User: The target is a Bacteroidota nucleotidyltransferase, possibly one domain of it, and the binder is a 65-residue minibinder.

Target: MAAYNTLTSPITECVILAGGLGTRLRSVVADVPKCMAPVHNKPFLAYIIAYLESYGIERFIFSLGYRHEVITQYLTMHFPRLNAELVVEEEPLGTGGAIKLCCEKTAGNNVIVANGDTLFKADIHVLAKIHLQHRADCTLTLKPMHNFDRYGVVELKEDDTVKSFKEKQFYKEGLINGGLYALNVQSFLNEDLPQKFSFEKDYLEALYHKRTMIGILQDAYFIDIGIPEDYERAQRELSI

Starting binder: MKPEDLSDEDLGKLLAKMLFAWMENGPPAKSEEERIRKIREFYRKDFPDELEIAAKKLGIKIAKR

Predicted structure:
């Protein structure tokens, strides 16, 4: 019996990685952040914010980079009441460096981390519950996929801790890292990691043997707008 | 304003203006190729000066239909 998570949202802050350059817009405005790619009359980022709000996220910490003023103007104009902290990278820090800088701005003990170029509609209440119950350092949301070659595979032990990370190649089936995490802020900030690093390579893949990293399997809607076929699919599938 | 006088920040604001106008007023498209063509037509009609400035500053060649 599990009546837990329906009563509260135990994690209400989210770091959004929104610093990716967009090459998807094959028009005169091609040099804008990837998360600002239009899907109907809204940028992709608007769909991510709506999803996160539907799961009780109340404070957003945006990691911003090149052309960040496009994002800032959009948020000011269309989300004037959003509780947002804008963290502009003066130089590229990598995914790990970006998350680290944003984590210095969080108020809570744990945070959701999401990519600005993917929409993975996993159940954040389940993610938060499992993360807190296991007192995990990091909990990864994993998407089961079939017949793919663009992702590596994450394997889990019987207790759902990470067993391994496998390199990108063709897989008939496997669990991919969906890029949606719950993260223990103080545990992460205490890591002896440089200012500029990869969250995936230098934290997840390097430290899972020495930390409590849990994977949860969620077969939910997944779009990566960095993939041309996915971007066109989003035009058909995301609501107007 | 002349293209050579435009700062990177001003270019960002110009690009934001053009992007938001497209999202609010641009016609629907059935494919990526059709979308790109309609974007160019939209800007040529309603934002010709901005299109010229952005293209020149970014080093982008705007193909004719």
């Amino acid at each position: 019996m599990a009546a837990y998570n329906t009563l509260t949202s135990p994690i209400t802050e989210c770091v959004i990685l929104a610093g990716g350059l967009g090459t998807r817009l094959r028009s005169v405005v091609a040099d804008v952040p990837k998360c600002m790619a239009p899907v109907h009359n809204k940028p992709f980022l608007a769909y991510i914010i709506a999803y996160l709000e539907s799961y009780g996220i109340e404070r957003f910490i945006f990691s911003l980079g090149y052309r960040h003023e496009v994002i800032t103007q959009y948020l000011t104009m269309h989300f004037p009441r959003l509780n947002a902290e804008l963290v502009v990278e003066e130089e590229p820090l990598g995914t790990g460096g970006a998350i680290k800088l944003c984590c210095e701005k969080t108020a809570g003990n744990n945070v959701i981390v999401a990519n600005g170029d993917t929409l993975f509609k996993a159940d954040i209440h389940v993610l938060a519950k499992i993360h807190l119950q296991h007192r995990a350092d990091c909990t990864l949301t994993l998407k089961p996929m079939h017949n793919f070659d663009r992702y590596g595979v994450v394997e889990l032990k019987e207790d759902d801790t990470v067993k391994s990370f496998k390199e990108k190649q063709f897989y008939k089936e496997g669990l991919i890292n969906g890029g949606l995490y719950a993260l223990n802020v103080q545990s992460f900030l205490n890591e002896d990691l440089p200012q500029k690093f990869s969250f995936e390579k230098d934290y997840l893949e390097a430290l899972y043997h020495k930390r409590t990293m849990i994977g949860i399997l969620q077969d939910a809607y997944f779009i990566d707008i960095g993939i041309p076929e996915d971007y066109e699919r989003a035009q058909r599938e995301l609501s107007i | 304003m002349k293209p050579e006088d435009l700062s990177d920040e001003d270019l960002g604001k110009l690009l934001a203006k053009m992007l938001f106008a497209w999202m609010e007023n641009g016609p629907p498209a059935k494919s990526e190729e059709e979308r790109i063509r309609k974007i160019r037509e939209f800007y040529r009609k309603d934002f010709p000066d901005e299109l010229e400035i952005a293209a020149k500053k970014l080093g982008i060649k705007i193909a004719k239909r």

What is the site like?

Advisor: The target offers nonpolar V28, V29, P38, V70 and Y74, alongside charged R26, R67, E69 and E232. Binder helix 1 makes most of the contacts, helix 2 reaches target R26 and E232, and helix 3 meets target V28 and D31. All structures here are predicted, and every binding outcome is computed from them rather than measured.

User: The baseline is the best design so far, and each step mutates it. What do K13Y and I36E do?

Advisor: They are predicted to weaken binding. In the baseline, K13 on helix 1 grazes target E69 and Q73, while I36 on helix 2 rests against target R26. The variant has no reliable pose, so contacts cannot explain the loss.

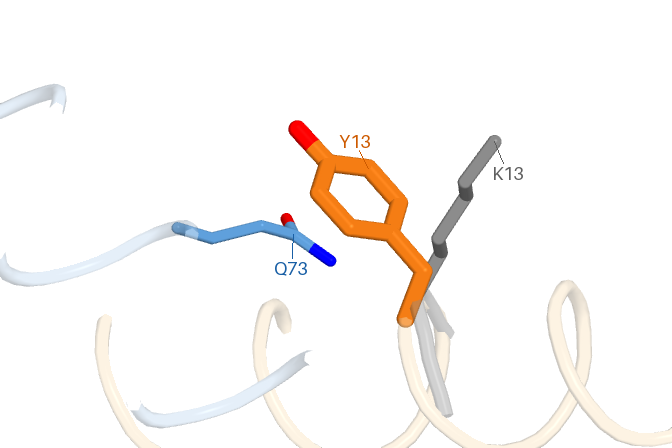
K13Y overlaid on the earlier pose, with the old side chain gray, the new one orange and target Q73 blue. Dashes in these pictures mark polar contacts in a single prediction; the discussion ignores those that don't recur across predictions.

User: What about A16P with L51N?

Advisor: Computed binding goes down sharply. Binder A16 normally sits against target V70, and binder L51 against target V28, but the variant's placement is uncertain. Proline may distort helix 1, though its effect is not isolated.

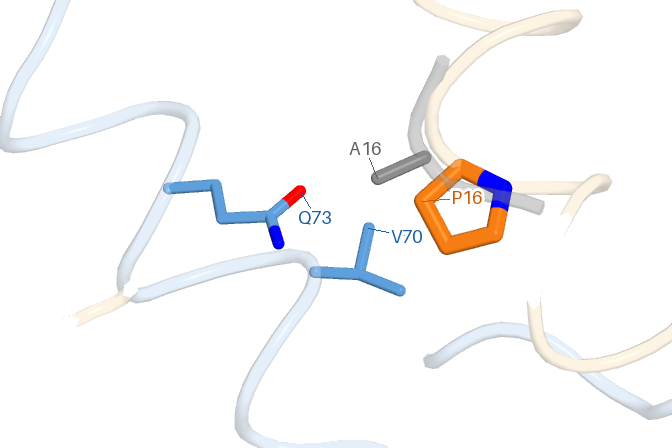
A16P beside target V70 and Q73.

User: And L19W with E32N?

Advisor: That pair scores far below the baseline and yields no dependable pose. E32N removes a negative charge near target E232, which looks harmless. More plausibly, tryptophan is too bulky where binder L19 meets target P38.

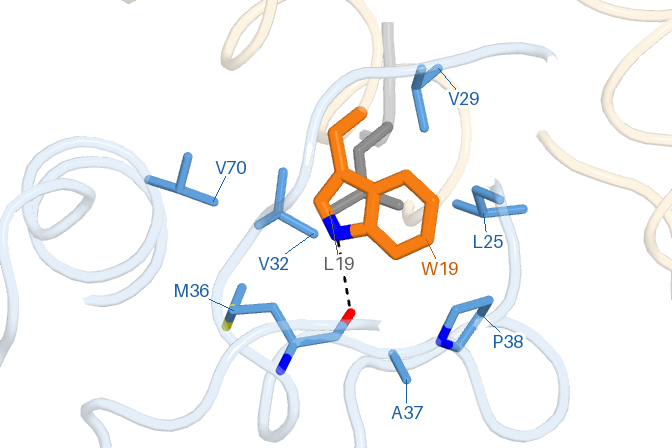
L19W among target residues including V29, M36 and P38.

User: How do W22S and Y43F fare?

Advisor: They underperform badly in silico. Binder W22 covers target P38, and binder Y43 covers target V28 and V29. Losing the indole ring or the tyrosine hydroxyl could matter, but the new contacts cannot be trusted.

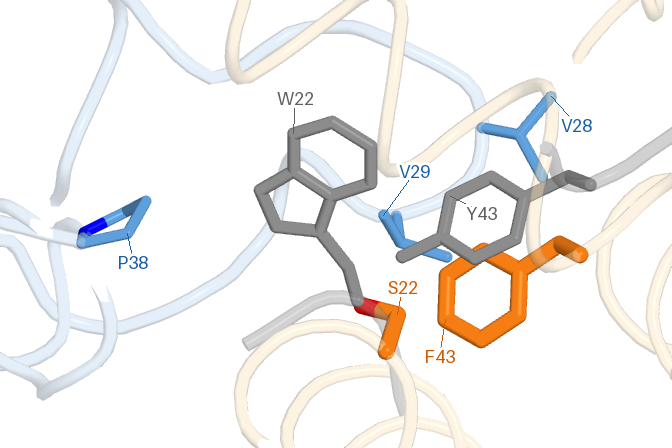
Y43F and W22S with target V28, V29 and P38.

User: What happens with L19Y and L51A?

Advisor: The variant is expected to be a weaker binder, with no clear docking position. Tyrosine may crowd target P38, while alanine may fall short of target V28, which leucine reaches.

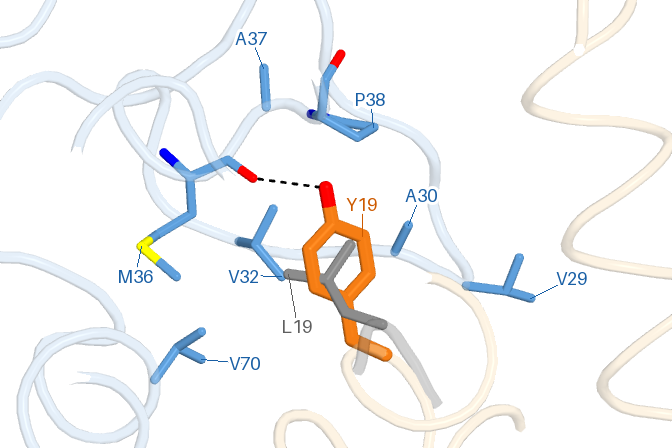
L19Y near target V29, V32, M36 and P38.

User: And K30R with I36E?

Advisor: Computed binding goes up, and both mutations enter the baseline. Where isoleucine only leans on target R26, glutamate forms a salt bridge. Binder loop position 30 has no lasting target contact before or after, so the charge pair is the likelier cause. This also casts suspicion on K13Y in the first step.

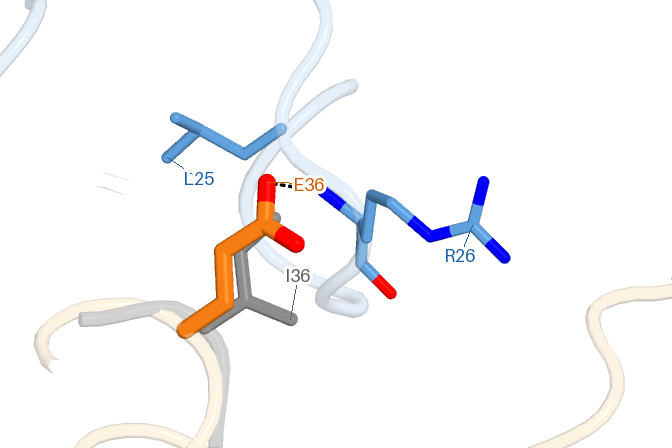
I36E beside target L25 and R26.

User: What do F20I and M23R do?

Advisor: They are predicted to weaken binding greatly, leaving the pose unresolved. On helix 1, F20 spans target V70, Q73, Y74 and M77, and M23 nestles against target P38, N41, K42 and P43. Arginine may suit those prolines and that lysine poorly, though either mutation could contribute.

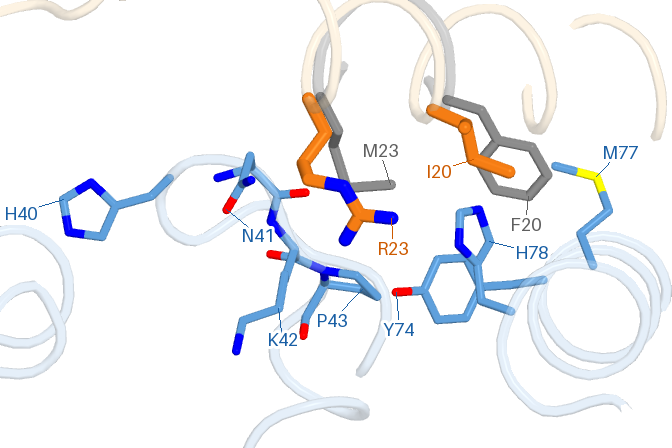
M23R and F20I overlaid on the earlier pose, with target N41, K42, P43, Y74 and M77.

User: Suppose F20I comes with Y43A?

Advisor: This also scores far below the baseline, without a credible pose. Alanine removes the helix 2 ring that covers target V28 and V29, a plausible cost that this step cannot separate from F20I.

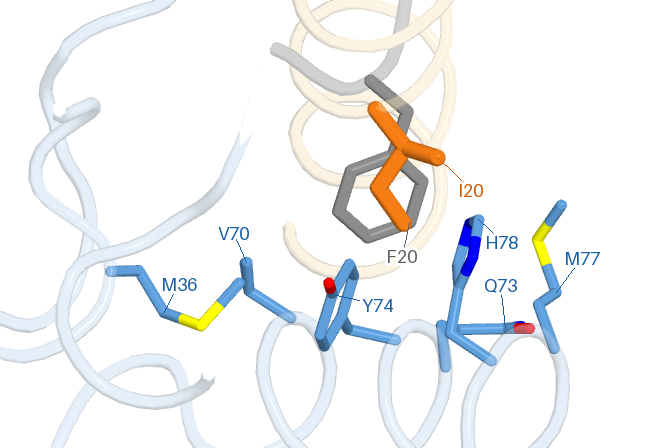
F20I with target V70, Q73, Y74 and M77.

User: How about E36W and L58F?

Advisor: The pair underperforms in silico. Tryptophan trades the salt bridge to target R26 for contact with target L25, while position 58 on helix 3 touches target D31 either way. The lost charge pair probably matters more.

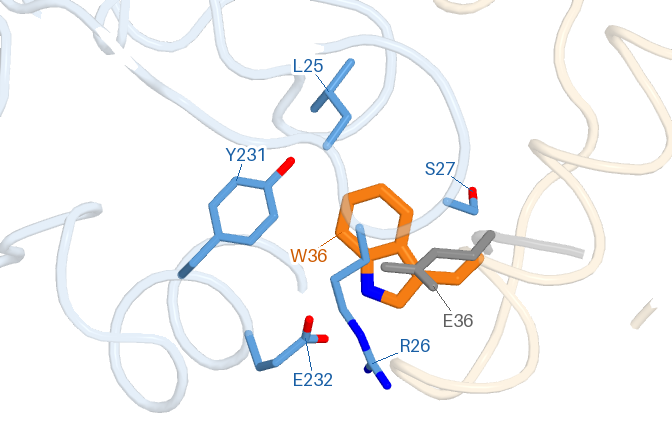
E36W near target L25, R26 and S27.

User: And M23Q with L51K?

Advisor: A much weaker binder is expected, and its pose is uncertain. Both replace nonpolar side chains, one against target P38 and P43, the other against target V28. With M23R, this hints that binder position 23 prefers to stay nonpolar.

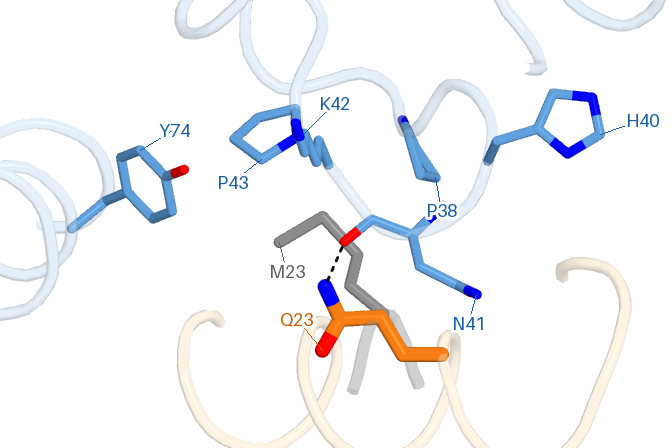
M23Q beside target P38, N41, K42 and P43.

User: What about S31T and L51H?

Advisor: They outperform the baseline in silico and are carried forward. Binder loop residue 31 still only brushes target E232, and histidine lies against target V28 as leucine does. Binder E36 gains a hydrogen bond to the backbone of target S27, which may help, but neither mutation's own contacts explain the gain.

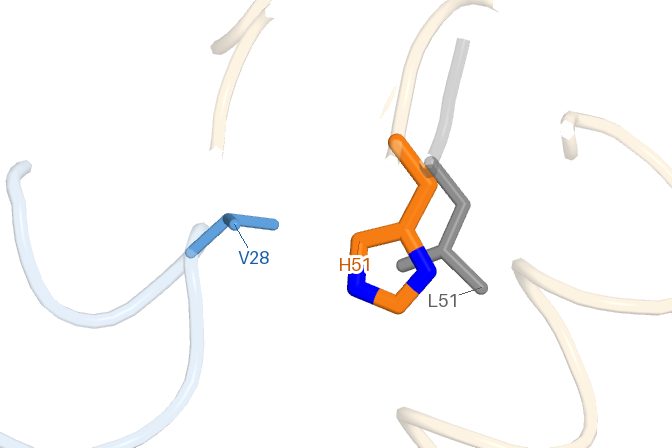
L51H next to target V28.

User: What follows from E9K and G12S?

Advisor: They are predicted to strengthen binding, so both join the baseline. These helix 1 positions previously just skim the target. Now lysine lies against target E69, replacing a like charge with an opposite one, and serine touches target R67 and E69 and hydrogen-bonds to the arginine. Either or both could be responsible.

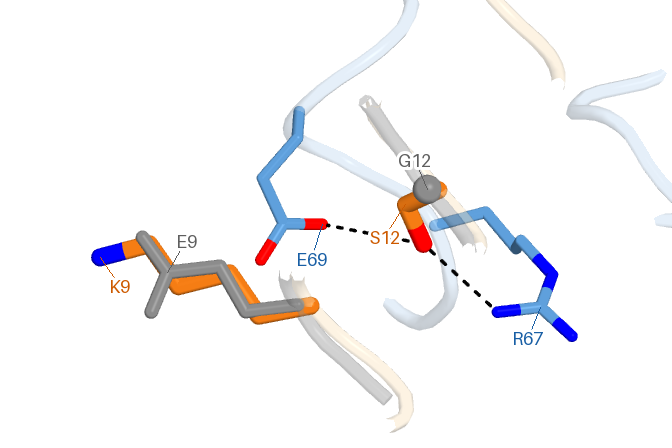
G12S and E9K with target R67 and E69.

User: And A16V with L19W?

Advisor: Computed binding drops steeply, and no trustworthy pose emerges. Binder A16 fits against target V70, and binder L19 against target V29 and P38. Every aromatic replacement at 19 accompanies a loss, suggesting limited room, although none is tested alone.

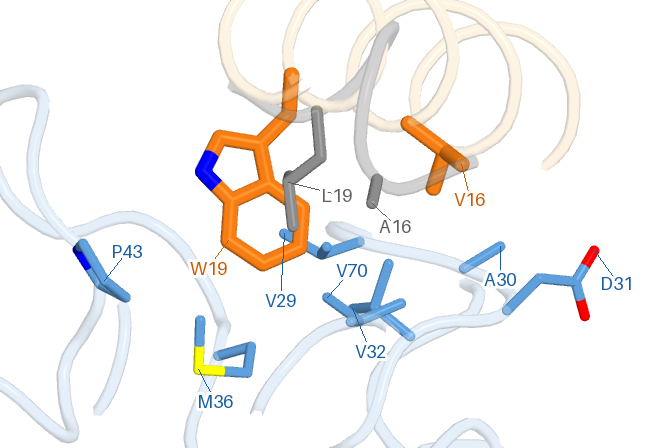
L19W and A16V among target V29, V32, M36 and V70.

User: How does F20I do with W22Y?

Advisor: It scores about level with the baseline, which stays unchanged. Isoleucine keeps target Y74 and M77 but loses M36, V70 and Q73, while tyrosine lets go of target P38. Binder L15 and M18 also lose contacts. New ones may compensate: binder A16 meets target Q73, binder L19 meets target V32, and binder E24 hydrogen-bonds to target H78. So F20I can be tolerated, pointing toward its partners in the earlier losses.

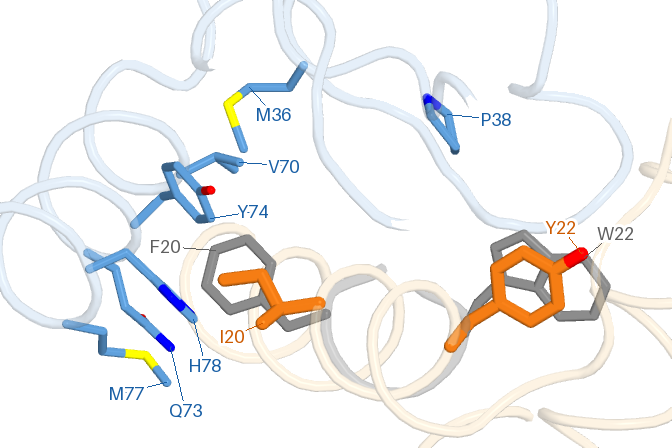
F20I and W22Y with target P38, Y74, M77 and H78.

User: What about I39F and I60V?

Advisor: This variant is expected to be a weaker binder. On helix 2, phenylalanine turns glancing contacts into packing against target S27 and V29, but the shorter valine in the binder's loop nearly loses target V28. Binder D8 also loses its salt bridge to target R67, and binder E36 its hydrogen bond to the target R26 backbone. These losses may outweigh the added packing.

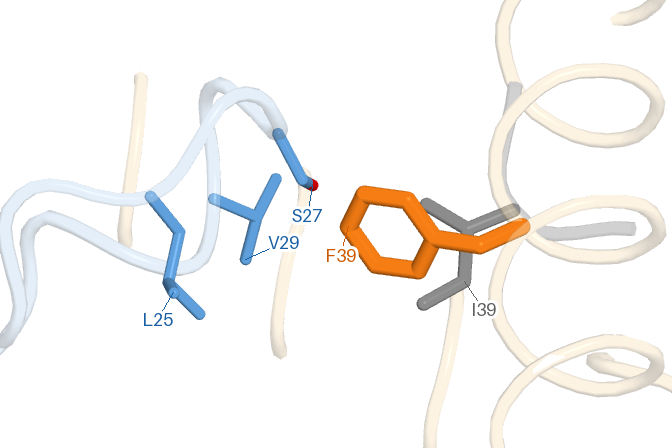
I39F beside target L25, S27 and V29.

User: And A29P with E32Y?

Advisor: Together they score below the baseline. Proline brings the binder's loop into faint contact with target Y231 and Q235. Tyrosine removes the like charge near target E232 and rests on target P228 and Y231. However, binder D8 loses its salt bridge and binder L15 leaves target V28 and V32, possibly the greater cost.

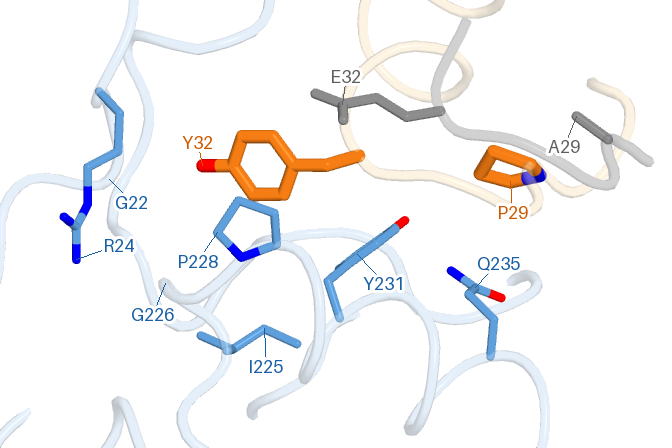
E32Y and A29P near target P228, Y231 and Q235.

User: What do R35F and D49E do?

Advisor: Computed binding goes down. On helix 2, arginine's salt bridge to target E232 and contact with Q235 give way to a ring against target L25 and P38. Position 49 on helix 3 makes no steady contact either way. Binder D8 again loses its salt bridge, so missing charge pairs are a likely cause.

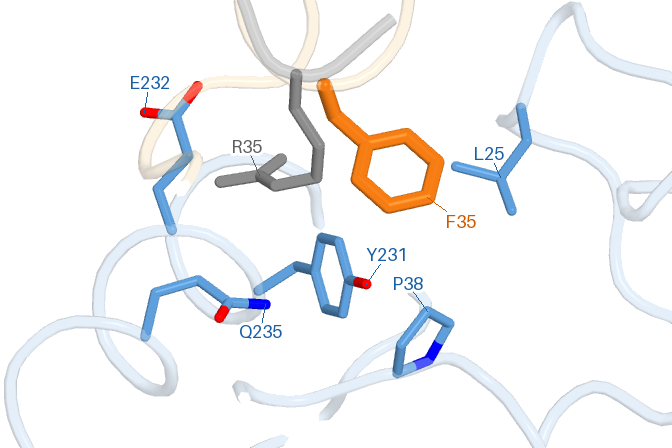
R35F with target L25, P38, E232 and Q235.

User: And D8R with F20I?

Advisor: They underperform by a wide margin in silico. On helix 1, D8 hydrogen-bonds to target Y66 and pairs with target R67, whereas arginine hardly reaches R67 and shares its charge. Isoleucine again keeps only target Y74 and M77. Since F20I is tolerated alongside W22Y, D8R is the likelier culprit.

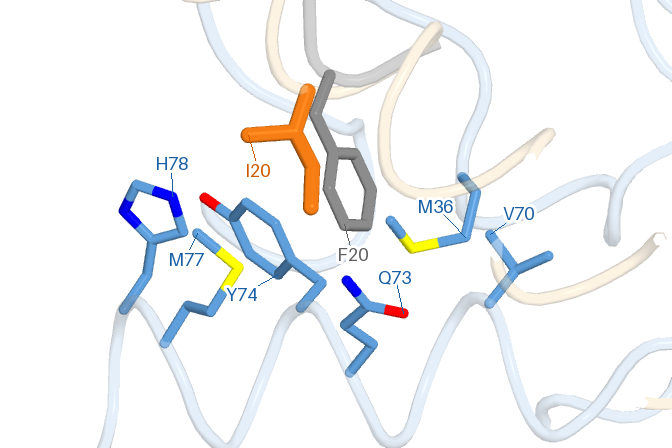
F20I among target M36, V70, Y74 and M77.

User: Which design is best overall?

Advisor: The one carrying E9K, G12S, K30R, S31T, I36E and L51H. It scores far above the start, with a confidently predicted interface.

Final binder: MKPEDLSDKDLSKLLAKMLFAWMENGPPARTEEERERKIREFYRKDFPDEHEIAAKKLGIKIAKR

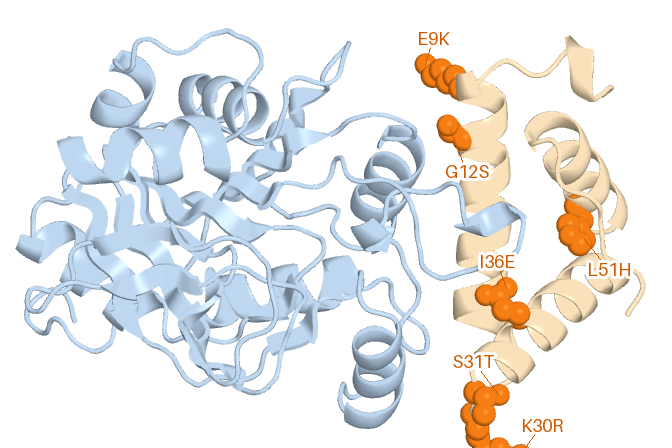
The final complex, with the target pale blue, the binder pale orange and side chains that differ from the start as orange spheres.

User: What does this target want from a binder?

Advisor: The predictions favor a nonpolar helix 1 face supported by complementary charges, though paired mutations make each position's role an inference. On the binder, that means a small A16 against target V70, leucine at 19 against target V29 and P38, and methionine at 23 by target P38 and P43. Binder positions 20 and 22 allow some variation, with a hydrophobic side chain at 20 and an aromatic one at 22. Binder Y43 covers target V29, while binder H51 and I60 meet target V28.

Among polar contacts, they favor acidic binder residues at 8 and 36 for target R67 and R26, basic ones at 9 and 35 for target E69 and E232, and serine at 12 to hydrogen-bond with target R67. They disfavor proline or extra bulk at binder position 16, aromatics at 19, polar side chains at 23, small ones at 22 or 43, and trading salt bridges for aromatic packing.